Mutating a minibinder against an Abortive infection protein-like C-terminal domain-containing protein

Target, from Alphaproteobacteria: MSLEDTVKRLGLSGVDTEIRRALSQVETDPHAAAQYAANVLEATLKAYLEKKKETFNSNDTLSDLWKTASGLIGLRPVDWDNKDLKKIASGLNNIVDGIMHLRNKKSTAHGRSEEEIRNFVIKPRHARLAIHSAHTVSAYILELM

Starting binder: MSEREIRRILSEPVEKKVEEVERLIKKGEATPEALERVAEEARKEFRKITSNEALVIVAMLMLSIAVRRLLSQ

Co-folded model of the target and the binder:
């Protein structure tokens, strides 16, 4: 049995425990579960920027953090020459942007119906996708530290 | 979540657990059971430092990545 297979089979139980806790909330509170996904990504970006000695404010939005970090990492579409890699980078940026908006608790705009506000409600499957996406992006970024 | 909180949990506490695993590897004692104990201990320690669930998972991810690298050497 290879060393890599041993590590995979062992997995760090703490990581699995925290992921399972987040996923257990998707049925009862999909919005809170999606908020967790955004929080993981935000914590990852702050950890990355701290390691790179970049300045950020405690009030910086996830968008602010992503703009700074993605430029440093080289994950913006403009950072790549290959057309297919640009598509991958563009998709990644859309995923991050979508996670930001899922957490968004912006106040109701004047004139909007309650039904229009409820159109921002997500289903469990959406929250699960957001959690897995945030974990994948975060693991990639943390491996670059 | 503040810059100070991130520094507090992600640099020193994570680093100390990585060093503990490194010592186990050097002694030939990095068994599956030993690594699981370190991971569970780390998770409990991180939760004492912060109630922020996202920060705990980031710290655990960093530990997991570092352990994988040590075991790949």

All structures and changes in binding described here are predictions from a computational model, and none has been observed experimentally.

1. What does L55D+V58S do to the starting binder, which serves as the first reference? Prediction: The calculation strongly disfavors it. In the reference, binder V58 in helix 3 rests against target A43, T44 and L142, while binder L55 only grazes target A43. The mutant has no reliable binding pose. Putting a charge and a hydroxyl beside this largely nonpolar patch is probably costly, though the two effects cannot be separated.

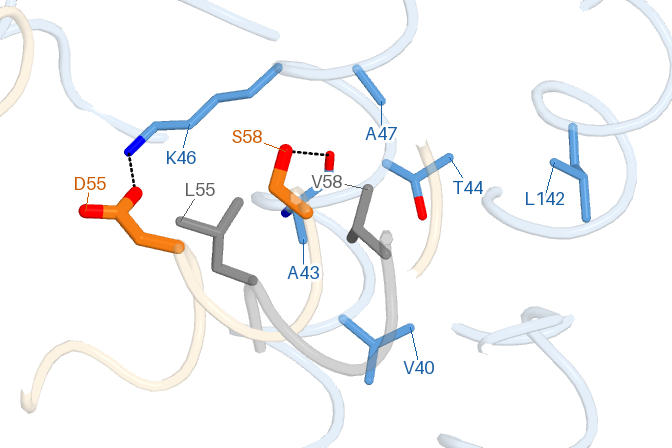
L55D+V58S near target A43, T44 and L142, with old side chains gray, new ones orange and target residues blue, as in all the close-ups. In every panel, a dashed line is a polar contact in that particular model; some don't hold up in repeat predictions, and the text doesn't count them.

2. How does L63H fare on its own? Prediction: This design is strongly disfavored. Binder L63, in helix 3, lies against target L12, and with histidine there the model cannot place the binder with confidence. A polar ring is likely a poor substitute in a contact between leucines.

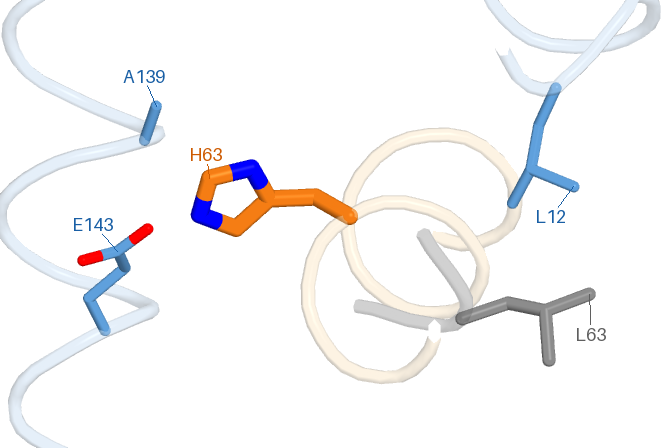
L63H laid onto the reference pose, near target L12, A139 and E143.

3. What about E36K+I65L? Prediction: The pair is disfavored by the calculation. Binder position 36, in helix 2, only brushes the target with either side chain, and binder L65 meets target L142 and E143 just as isoleucine does. Binder V67 even gains a contact with target L10, so the contacts do not explain the result.

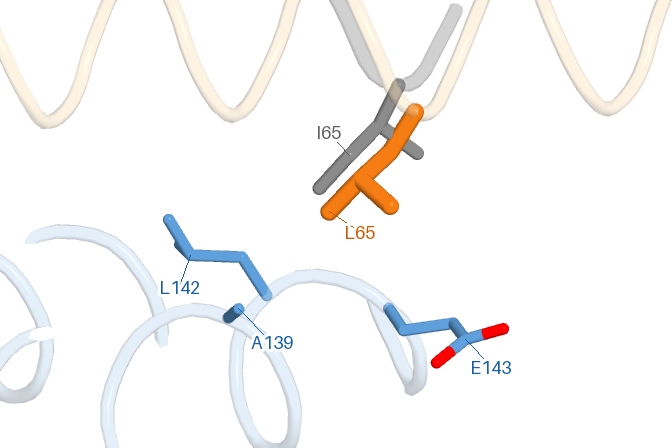
I65L beside target A139, L142 and E143.

4. Does M60Q+I65V help or hurt? Prediction: The calculation disfavors these helix 3 mutations. Binder M60 covers target G14 and V15, whereas glutamine keeps G14 and hydrogen-bonds to the V15 backbone. Binder V65 still reaches target L142 and E143, but binder R43 no longer lies against target E18. The new hydrogen bond may not make up for reduced packing.

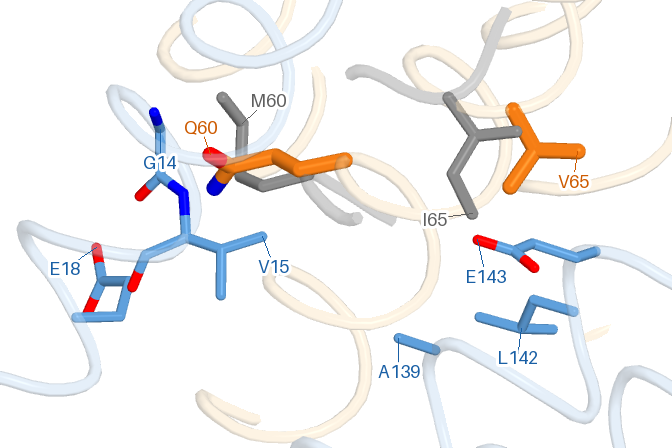
M60Q+I65V with target G14, V15, L142 and E143.

5. What happens with I65E+R69N, toward the end of helix 3? Prediction: This design is favored by the calculation and becomes the reference. Binder E65 still touches target L142 and E143, while binder N69 gives up the arginine's hydrogen bond to the E143 backbone. Those local changes offer no obvious benefit. The gain may come from helix 1, where binder E3 and S11 form new hydrogen bonds to the target's F56 backbone and E50, respectively, although some packing is lost elsewhere.

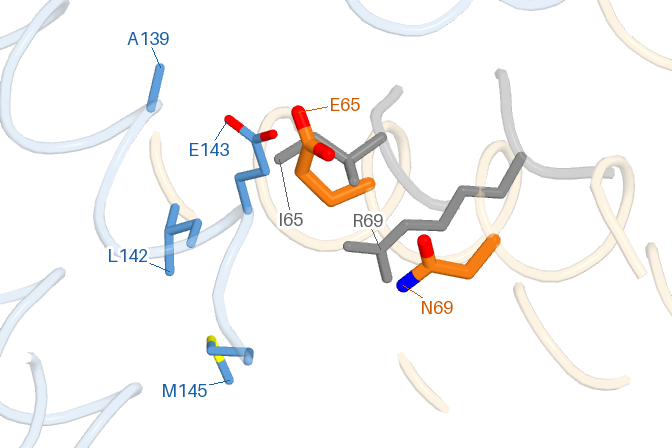
I65E+R69N near target L142, E143 and M145.

6. How does V56I+L61Q compare with the reference? Prediction: It is heavily disfavored, and no dependable pose emerges. In the reference, binder V56 leans on target E18, and binder L61 sits among target V15, H135 and L142. Placing a polar amide in that mostly hydrophobic site is the likelier problem, but the extra bulk at binder position 56 could contribute.

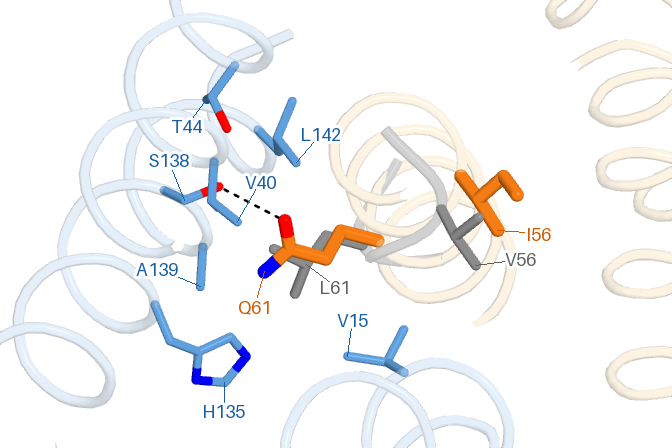
V56I+L61Q, with target V15, H135 and L142 among the residues drawn.

7. What is the effect of E3D+R47A? Prediction: The calculation strongly disfavors the combination. Binder E3, in helix 1, contacts target T55 and F56 and hydrogen-bonds to the F56 backbone. Binder R47, in helix 2, forms a salt bridge with target E18, despite lying near the positive target R21. The mutant's placement is uncertain, perhaps because aspartate has less reach and alanine cannot form the salt bridge.

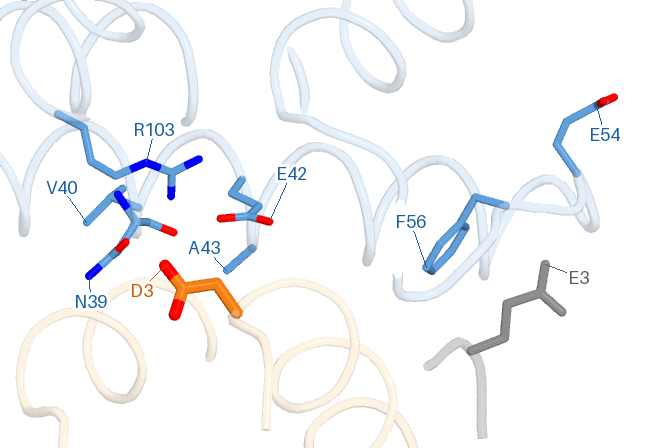
E3D laid onto the reference pose, near target E42, E54 and F56.

8. And M60L+L71Y? Prediction: This design is disfavored by a wide margin, with no trustworthy pose. In the reference, binder M60 lies over target G14, and binder L71 meets target L3 and V7. Both replacements retain hydrophobic surface, so shape may be at fault: leucine branches where methionine is slender, and tyrosine needs more room than leucine.

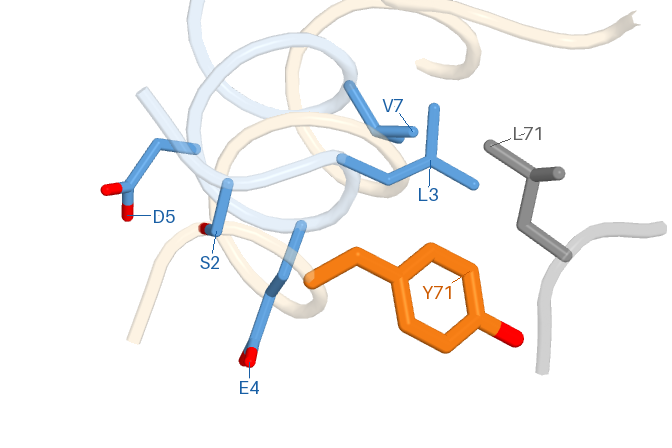
L71Y laid onto the reference pose, near target L3 and V7.

9. What comes of A54F+V56R? Prediction: The calculation comes out strongly against it. Binder A54, early in helix 3, fits against target Y36, N39 and V40, where a phenyl ring probably has too little space. An arginine at binder position 56 could in principle pair with target E18, which the valine touches, but the model finds no convincing arrangement of the complex.

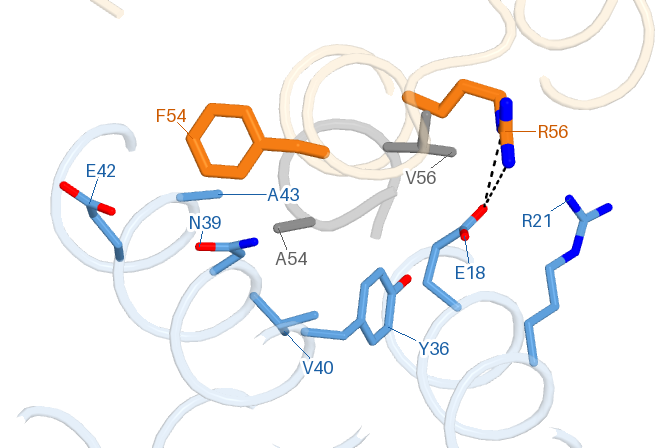
A54F+V56R among target E18, Y36, N39 and V40.

10. How does the single mutation E53P do? Prediction: It is favored by the calculation and gives the new reference. Binder E53 contacts target Y36 and forms a salt bridge with target R21, but also sits near the negative target E18. Proline keeps the Y36 contact and drops both charge interactions, while binder L61 loses touch with target H135. Relief of repulsion may outweigh the lost salt bridge, and proline often suits the first turn of a helix.

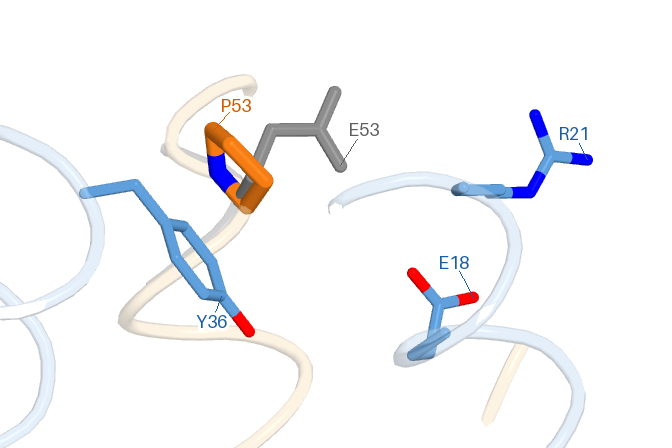
E53P beside target E18, R21 and Y36.

11. What does I6E+R7Y do in helix 1? Prediction: It is strongly disfavored, leaving the binding pose unresolved. Binder I6 rests on target K46, A47 and E50, and binder R7 makes a salt bridge with that same E50. The mutations remove a positive partner and add a negative neighbor for the target glutamate, which plausibly explains the outcome.

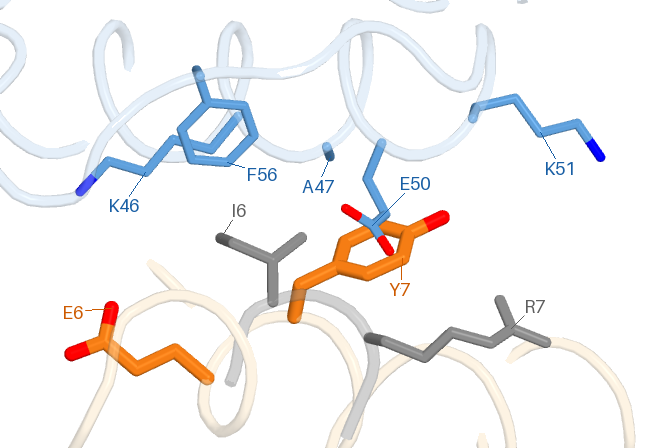
I6E+R7Y near target K46, A47 and E50.

12. How is S11R+V56Y judged? Prediction: The calculation disfavors this design. In helix 1, binder R11 replaces the serine's hydrogen bond to target E50 with a salt bridge and also touches target K51. Binder Y56 stays against target E18. In helix 2, however, binder R43 loses its packing with target T17 and E18, and binder E36 its hydrogen bond to target S13. The bulky tyrosine may be disturbing that region.

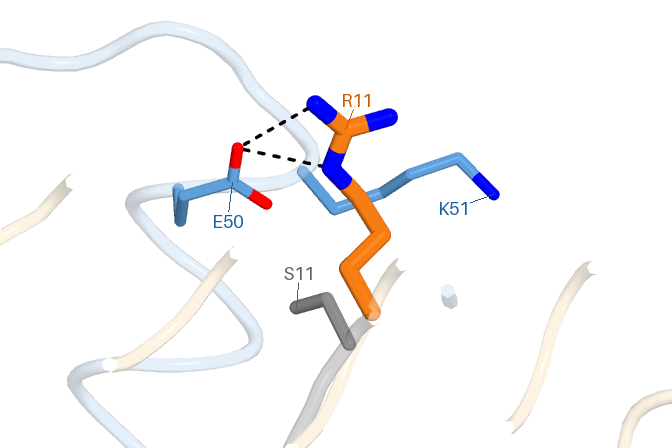
S11R beside target E50 and K51.

13. What about S11F+N69R? Prediction: The pair is favored and is carried forward as the reference. Binder F11 gives up the hydrogen bond to target E50 but spreads across target A47, E50, K51 and M145. Binder R69 hydrogen-bonds to the backbone of target E143 and M145, where asparagine has no lasting contact. Either gain could offset the small losses in packing along helix 3.

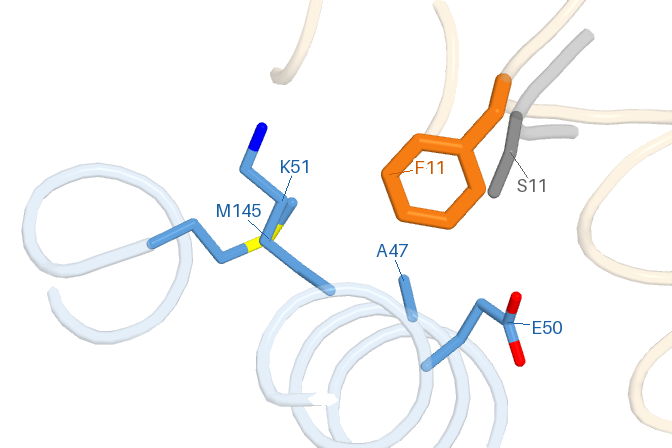
S11F with target A47, E50, K51 and M145.

14. What follows from I57F+E65I? Prediction: The calculation favors this design, which takes over as the reference. Binder F57 keeps the isoleucine's contacts with target E18 and V40, leaves Y36, and reaches V15, I19 and H135, apparently filling the site more fully. Binder I65 regains target L142, and binder R68 and R69 form salt bridges with target E143, perhaps helped by removal of the neighboring negative charge. Neither mutation can be credited alone.

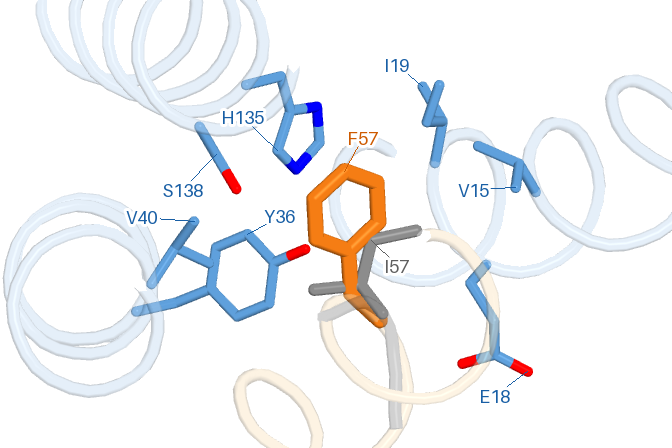
I57F among target V15, E18, I19, Y36, V40 and H135.

15. How does F11L+L35V perform? Prediction: The calculation rates it about level with the reference, which is kept. Binder L11 holds target A47 and E50 but not K51 or M145. Binder V35, in helix 2, loses target L10 and only skims L12. New contacts from binder E36 to target L12 and S13, and from binder V58 to target V40, may compensate.

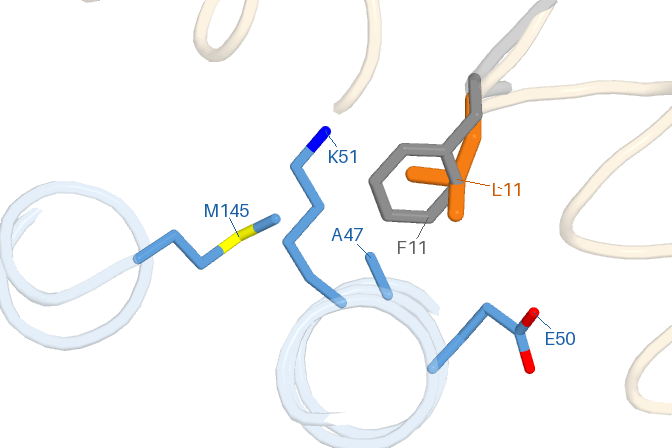
F11L near target A47, E50, K51 and M145.

16. What is the result of F11M+V58A? Prediction: It is strongly disfavored by the calculation. Binder M11 keeps none of the phenylalanine's contacts steadily, and binder A58 only grazes target A43, on which the valine rests. The binder shifts, and its M1 and E3 lose their hydrogen bonds to target K46 and F56. A new salt bridge from binder R4 to target E50 seems unable to replace the lost anchoring.

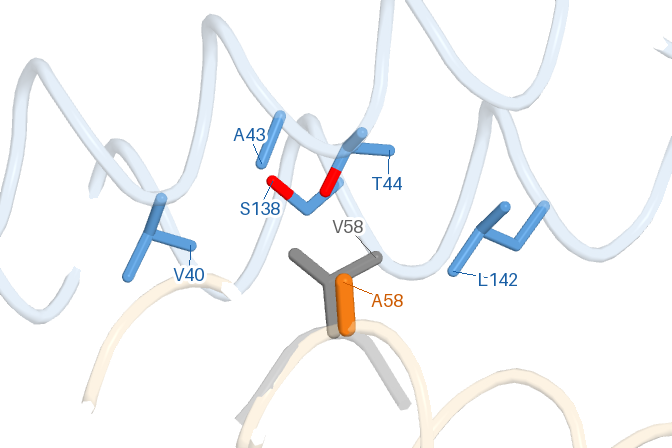
V58A near target A43, T44 and L142.

The best design overall is design 14, which the calculation strongly favors over the start and models with a confident interface. Its net mutations are S11F+E53P+I57F, since binder positions 65 and 69 return to their original residues.

Final binder: MSEREIRRILFEPVEKKVEEVERLIKKGEATPEALERVAEEARKEFRKITSNPALVFVAMLMLSIAVRRLLSQ

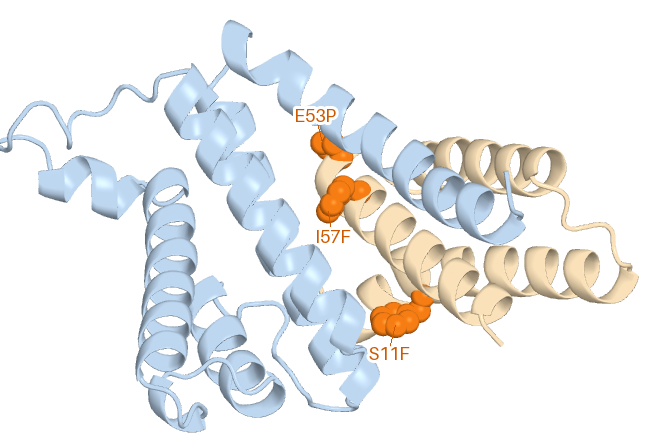
The final complex, with the target pale blue, the binder pale orange and the side chains that differ from the start shown as orange spheres.

What does this target want from a binder? The predictions favor a largely hydrophobic face on binder helix 3, with proline at 53 against target Y36, a small alanine at 54, phenylalanine at 57 reaching target V15, I19 and H135, and valine at 58 on target A43. Binder M60 covers target G14, while L61, M62 and I65 gather around target L142. In helix 1, the predictions favor isoleucine at 6 and phenylalanine at 11, with leucine at 11 comparable in the one pairing tried. Around this core, binder arginines pair with target glutamates: R7 with E50, R43 with E18, and R68 and R69 with E143. Binder M1 and E3 add hydrogen bonds to target K46 and F56.

The clearest substitution to avoid is histidine at binder position 63. The predictions also weigh against polar residues at 58, 60 and 61, alanine at 58, larger residues at 54, 56 and 71, and a negative charge at 6, although that evidence comes from paired mutations. Positions 65 and 69 appear more forgiving. Extra salt bridges do not guarantee better predicted binding, and the favored changes that last all place uncharged rings against the target.